# An antibody Fv against a Bacillota acylphosphatase

The starting design was an antibody Fv that straddled a loop of its target, an acylphosphatase from Bacillota.

Target: MRKRILFYGRVQGVGFRYSSYTEANLIGLTGWVRNLSDGTVEMEVQGTKEKIQQLIENISSQRFISIEYKEEEQIEEIEEEGFEIR

Starting Fv: VH: QVQLQESGAEVMKPGASVKISCKATGYTFTDYYMEWMKQRPGGGLEYIGEINPKNGNTYYNEKFKGKATFTADTSSNTAYMQLSSLTSEDSAVYYCARSDNVNYYWGQGTTLTVSS VL: DIELTQSPATLSVTPGDSVSLSCRASQSIVDDLHWYQQKSHEPPRLLIKYASELLSGIPSRFSGSGSGTDFTLSINSVETEDFGMYFCGQSWVGPWTFGGGTKLEIK

Modelled complex:
Amino acid sequence: MRKRILFYGRVQGVGFRYSSYTEANLIGLTGWVRNLSDGTVEMEVQGTKEKIQQLIENISSQRFISIEYKEEEQIEEIEEEGFEIR
Amino acid sequence: QVQLQESGAEVMKPGASVKISCKATGYTFTDYYMEWMKQRPGGGLEYIGEINPKNGNTYYNEKFKGKATFTADTSSNTAYMQLSSLTSEDSAVYYCARSDNVNYYWGQGTTLTVSS
Amino acid sequence: DIELTQSPATLSVTPGDSVSLSCRASQSIVDDLHWYQQKSHEPPRLLIKYASELLSGIPSRFSGSGSGTDFTLSINSVETEDFGMYFCGQSWVGPWTFGGGTKLEIK
């Protein structure tokens, strides 16, 4: 499955993109993450439902990151390799 | 208007402890982390660590573990940093700063002098 | 910890000169590099975030560039108010770290 997720809270300037990149590539997810100008983080992530859930839990457990709210949308899968920062 | 007011300058002897205060006004104290920074004369900034005033959770830079201790008093909107076992290496200006996406609202700084 | 190395340590210039300040990271931090200015007896203030995003209210003579490990702060036509210390800082991975600074001083 593939999801588009918007993260709200203490999410920029706190290592969110590093944590996303590192964890997603470690567990075999594909997609990307970027900062938006409104202070949110946008992610597209593809893999099994269980691995996507694991990624979000790992990010939420990081000391500096505080996710207060997220918006999720399931989107169409694409052929891609790796997880990158945009 | 966000304001952080630090306690006044301190002159201390080696081996003593000091507690620096940082009173916050102009915003909801529990909505933002409070960071602490050290700046030695002519030098750059060192991140000491931070506290979440909402729950009291702390993070300490490994360099300052055992040196610095953070607390926060939500009834007075005041953050505290205690420095223990002072040496001349602790002589610096210490800032509290409200963290907001790499932008900081700084206190005026507290000068600490440790001399025999 | 990510080390940030600033060079040169001191730049001595005349008002009207253009200058470039360098910040090098010990590993890639993508664009998580920020530039701060500190004048005498004042706390630092943010000039540029994420390598190149100029904060509102900062003069357009300031610009930032770079990504990965090599970053540059440029000041086009230095004004007398620009003299002071300049620091880079990173927010890629904790602990947050800063460079040792570049002093911009009048020649």

Numbering runs sequentially along each chain. Antibody residues carry VH or VL, and unprefixed residues are the target's.

VH met loop residues R10, Q12, R63 and F64, with VH E35 and VH E50 forming salt bridges to R10. VL lay along the G13–G15 backbone and reached helical R17 and Y18 and strand residue I85. Structures and outcomes were computed, not measured, with each mutation judged by its predicted interface.

## 1. VH E35D, VH N57D, VL D32Y, VL W92Y

VH E35 had paired with R10 and VL D32 with R17. VL W92 had rested against R17, Y18 and I85, while VH N57 had no lasting contact. Predicted affinity fell sharply from the start, and the variant could not be placed reliably. Shortening one acid and removing another may have compromised both arginine sites.

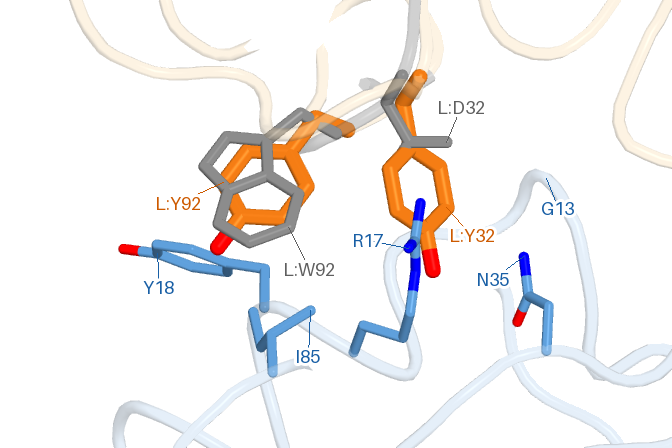
VL D32Y and VL W92Y overlaid on the earlier pose near R17, Y18 and I85, with old side chains gray, new ones orange and target residues blue. Only one of the repeated predictions is pictured each time, with dashes for its possible hydrogen bonds; the discussion ignores those that don't recur across predictions.

## 2. VH N57I, VL D31N, VL D32H, VL S91P

VL D31 and VL D32 had both bridged to R17, VL S91 had touched G13 and hydrogen-bonded backbone to backbone with G15, and VH N57 was unengaged. The variant ranked far lower, its position uncertain. Losing the acids was a plausible cause, as was proline's constraint on CDR-L3.

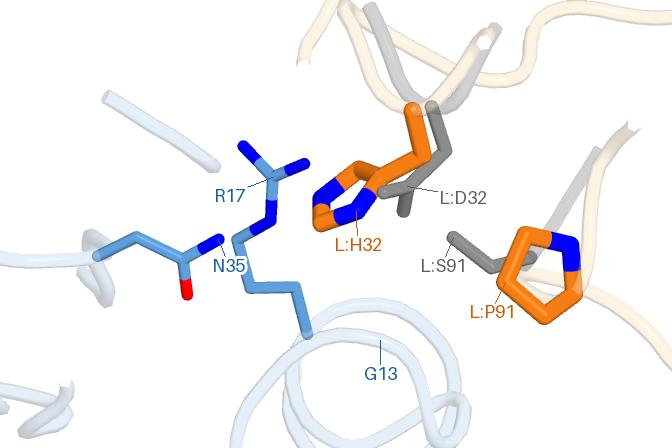
VL D32H and VL S91P overlaid on the earlier pose beside G13, R17 and N35.

## 3. VH Y33W, VH N57K, VH S99D, VL Y50N

VH Y33 had leaned on R10, which VH S99 only grazed. VL Y50 had hydrogen-bonded to the G13 backbone, and VH N57 had no regular partner. Computed binding went down steeply. With no dependable placement, the loss could not be assigned to any one mutation.

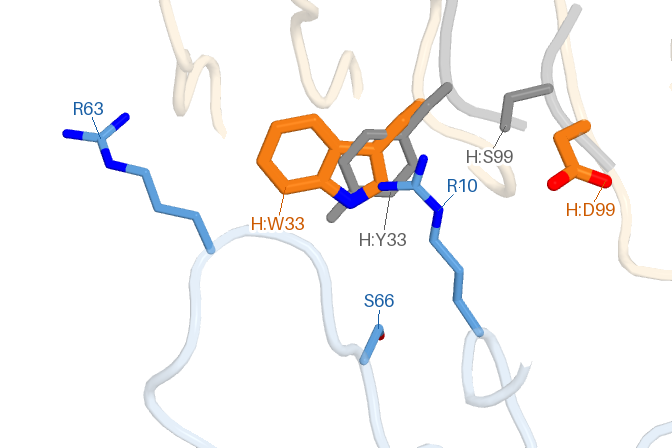
VH Y33W and VH S99D with R10, R63 and S66.

## 4. VL G94A

This CDR-L3 glycine had brushed F64. Alanine made a poorer predicted binder, without a settled orientation. The surroundings in this design may have left little room for a methyl group.

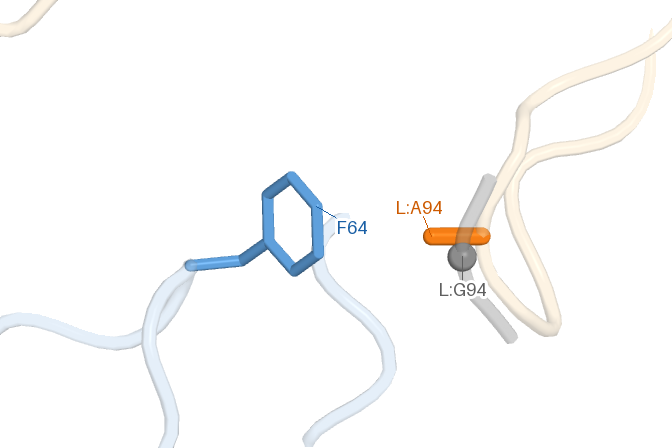
VL G94A next to F64.

## 5. VH S99K

The CDR-H3 serine had sat at the edge of R10. The modelled interface deteriorated badly, leaving no trustworthy geometry. A positive lysine beside the arginine probably caused repulsion.

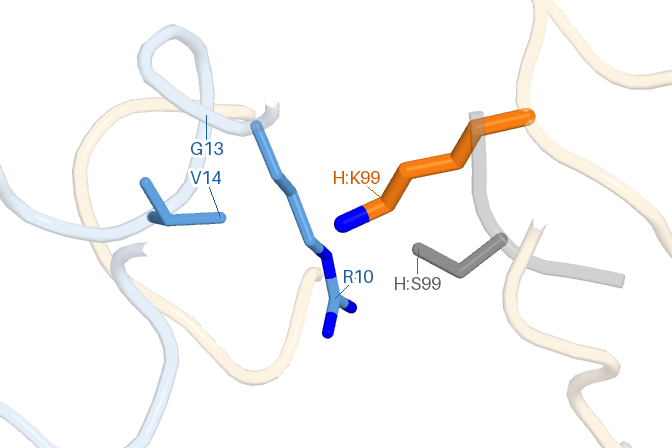
VH S99K with R10, G13 and V14.

## 6. VL Y50N

The CDR-L2 tyrosine, hydrogen-bonded to the G13 backbone, was now changed alone. Predicted affinity fell. Asparagine merely skimmed Q12 and N35, apparently too short to replace that bond.

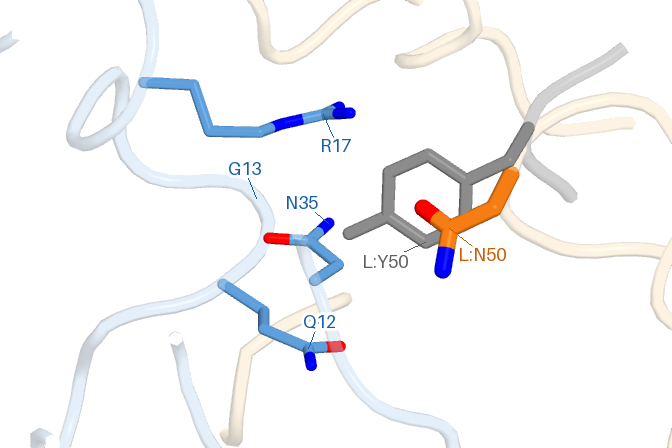
VL Y50N among Q12, G13, R17 and N35.

## 7. VL Y50D

Aspartate next replaced the same tyrosine that had reached G13. This variant ranked lower than the start and was not docked with confidence. Both short polar replacements had lost ground, suggesting that the ring's size and reach mattered.

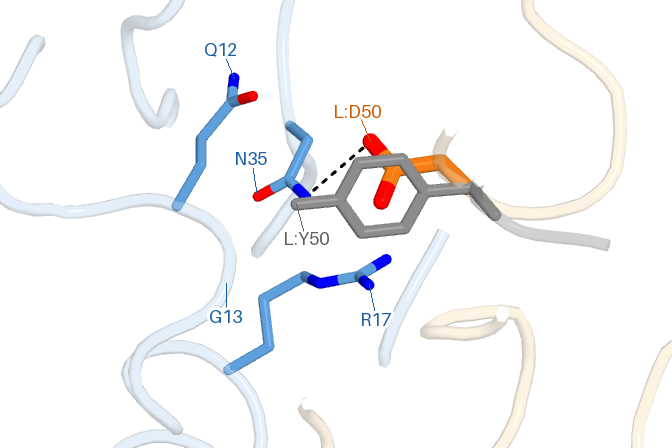
VL Y50D among Q12, G13, R17 and N35.

## 8. VL S91G

This CDR-L3 serine had nestled against G13, its backbone bonded to that of G15. Computed binding went down, and the placement became doubtful. Glycine can make the same backbone bond, so lost packing or added flexibility seemed the likelier cause.

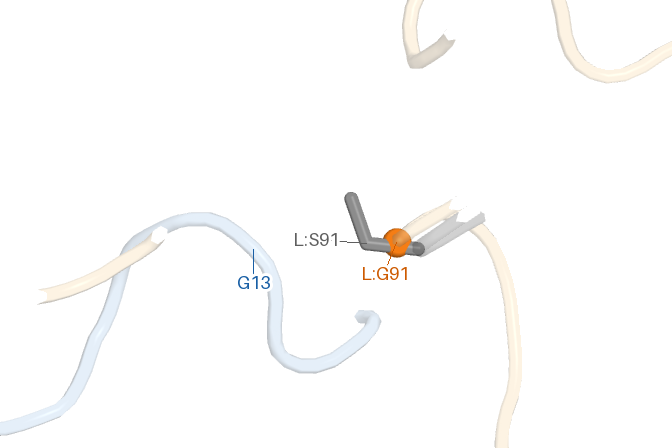
VL S91G beside G13.

## 9. VL P95M

The CDR-L3 proline had made no consistent contact. The modelled interface improved, and this variant replaced the start as the current lead. Methionine settled against F64, probably helping by covering the hydrophobic ring. VL S91 traded its packing against G13 for a hydrogen bond to that residue's backbone. The VL D32 salt bridge to R17 and the VL W96 contact with V14 were lost.

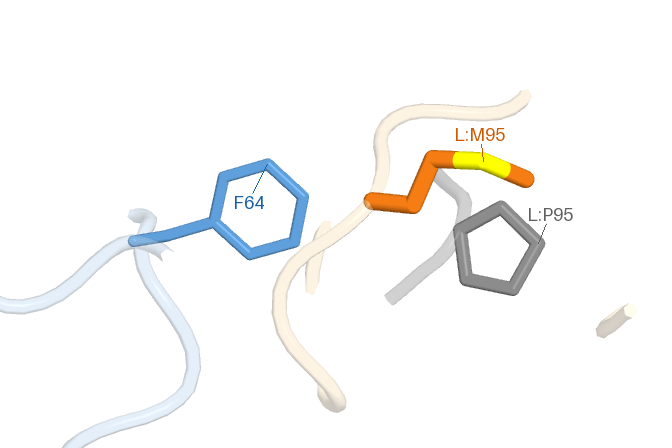
VL P95M next to F64.

## 10. VL D32R

In the current lead, this CDR-L1 aspartate only grazed R17. Arginine gave a much poorer predicted binder with no clear binding mode. Even without a salt bridge to lose, a bulky positive group facing R17 was probably unwelcome.

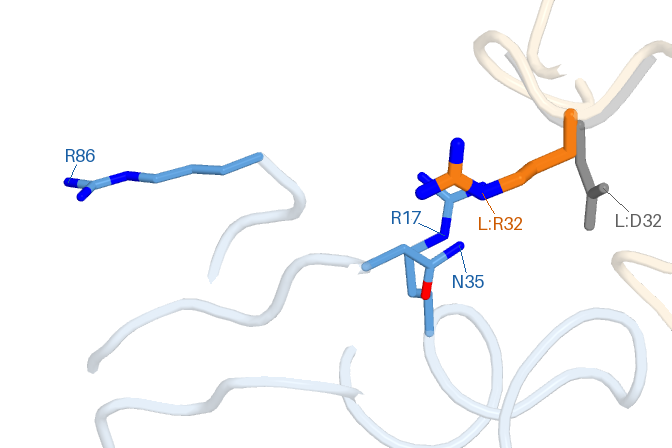
VL D32R overlaid on the earlier pose near R17, N35 and R86.

## 11. VH E50Y

The CDR-H2 glutamate had bridged to R10 and touched F64. Predicted affinity rose, and the mutation joined VL P95M in the current lead. Tyrosine lay against R63 and F64 and hydrogen-bonded to the R63 backbone. Framework residue VH Y47 also met F64, and VH S99 gained a hydrogen bond to R10. Enclosing F64 apparently outweighed the lost salt bridge, perhaps because VH E35 still balanced R10's charge.

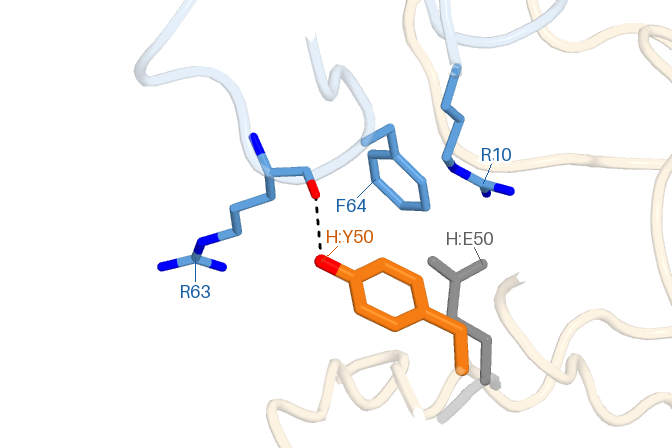
VH E50Y with R10, R63 and F64.

## 12. VL G94A

The glycine, now in light contact with G13, V14, G15 and F64, was again changed to alanine. Computed binding went far below that of the current lead, and no reliable pose emerged. As in step 4, the local fit may not have accommodated this change alone.

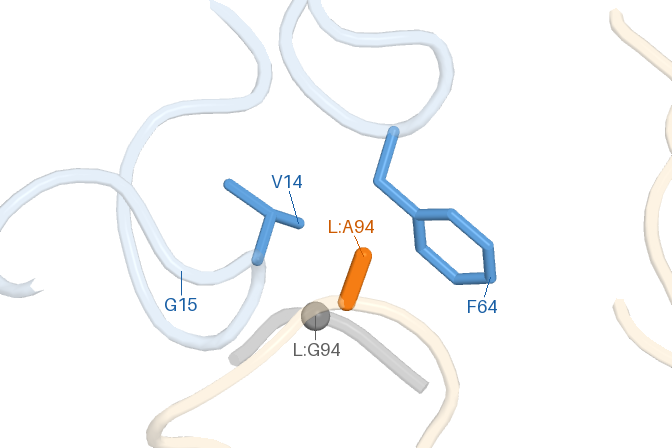
VL G94A with V14, G15 and F64.

## 13. VH S99F, VH D100E, VL D32E, VL G94A

VH S99 had hydrogen-bonded to R10, and VH D100 had no stable contact. VL D32 had skimmed R17, and VL G94 had brushed G13–G15 and F64. The combination ranked higher, and all four mutations entered the current lead.

VH F99 covered R10, G13 and V14, while VH E100 stayed unengaged. The longer VL E32 lay along R17 and restored the salt bridge, and VL A94 pressed against F64. VL S91 exchanged its hydrogen bond to G13 for the backbone bond to G15, and VL W96 now bonded to the G13 backbone.

No single mutation could be credited. Alanine had lowered the ranking twice alone, so its companions may have shifted the fit enough to admit it, or simply outweighed its cost.

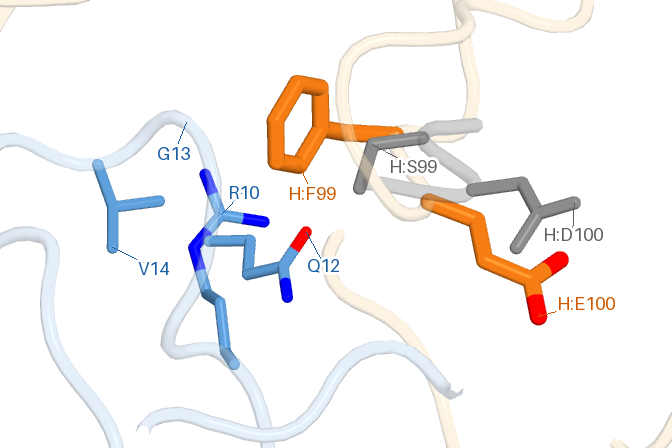
VH S99F and VH D100E with R10, Q12, G13 and V14.

## 14. VL D31N

This CDR-L1 aspartate had formed a salt bridge with R17. The result was a poorer predicted binder than the current lead. Asparagine, similar in shape but neutral, still hydrogen-bonded to R17, which suggested that the charge itself mattered.

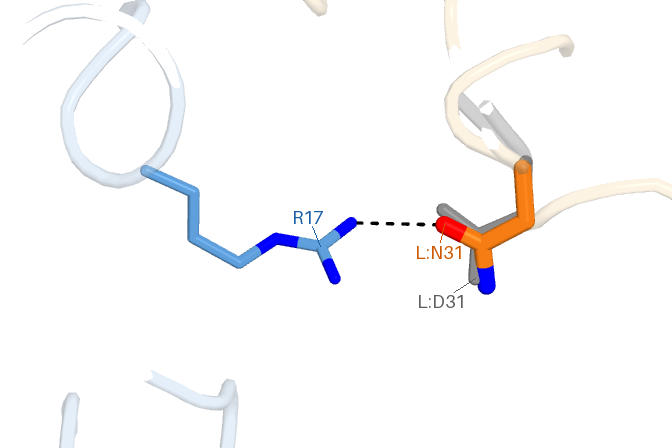
VL D31N facing R17.

## 15. VH Y33Q, VH Y59Q, VH V102N, VL E32W

VH Y33 had lain against R10, and VH Y59 against R63 and F64. VH V102 had grazed Q12 and G13, while VL E32 had flanked and bridged to R17. The modelled interface deteriorated severely, with no credible placement. Stripping the tyrosine rings and replacing an acid with bulky tryptophan could each have contributed.

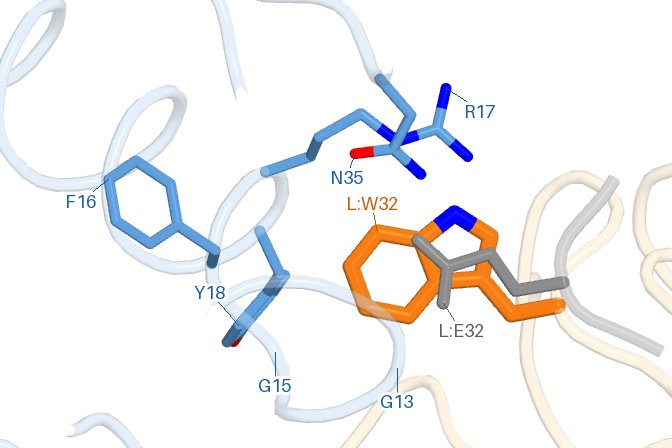
VL E32W overlaid on the earlier pose near G15, F16, R17 and Y18.

## 16. VH F99D, VL E32D, VL S91Y, VL W92V

VH F99 had covered R10, G13 and V14, and VL E32 had paired with R17. VL S91 had met G13 and G15, and VL W92 had spanned R17, Y18 and I85. Predicted affinity fell heavily, and the pose was left unresolved. Lost aromatic surface or crowding by the new tyrosine may have been responsible, though neither was isolated.

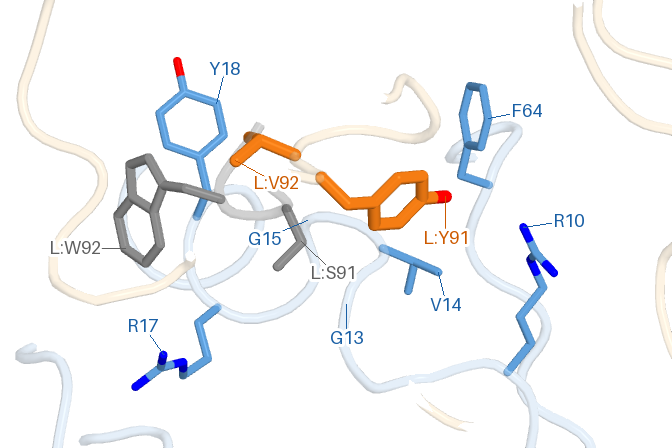
VL S91Y and VL W92V overlaid on the earlier pose near G13, G15, R17 and Y18.

## The final design and what the target asks for

The design from step 13 was the best overall, ranking far higher than the start with a confidently predicted interface. It carried VH E50Y, VH S99F, VH D100E, VL D32E, VL G94A and VL P95M.

Final Fv: VH: QVQLQESGAEVMKPGASVKISCKATGYTFTDYYMEWMKQRPGGGLEYIGYINPKNGNTYYNEKFKGKATFTADTSSNTAYMQLSSLTSEDSAVYYCARFENVNYYWGQGTTLTVSS VL: DIELTQSPATLSVTPGDSVSLSCRASQSIVDELHWYQQKSHEPPRLLIKYASELLSGIPSRFSGSGSGTDFTLSINSVETEDFGMYFCGQSWVAMWTFGGGTKLEIK

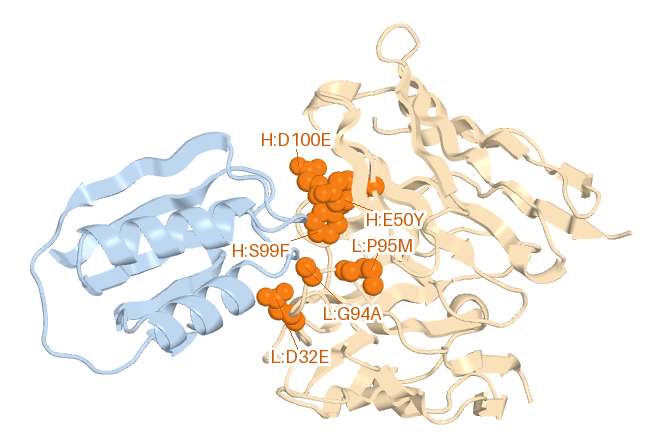
The final complex, with the target pale blue, the Fv pale orange and side chains that differ from the start as orange spheres.

The predictions favored hydrophobic and aromatic side chains around F64. VH Y50 and VL M95 each helped as single mutations, and sat there with VH Y47, VH Y59 and VL A94. R10 was best served by the acid VH E35 together with the rings of VH Y33 and VH F99. R17 favored acids at VL 31 and VL 32, with VL W92 and VL V93 covering neighboring Y18.

The G13–G15 loop offered backbone hydrogen bonds, taken up by VL S91 and VL W96. VL 50 favored tyrosine, which in the final design bonded to N35.

The predictions argued against positive charge at VH 99 or VL 32, neutralizing VL D31, short polar residues at VL 50, glycine at VL 91, and alanine at VL 94 without accompanying changes.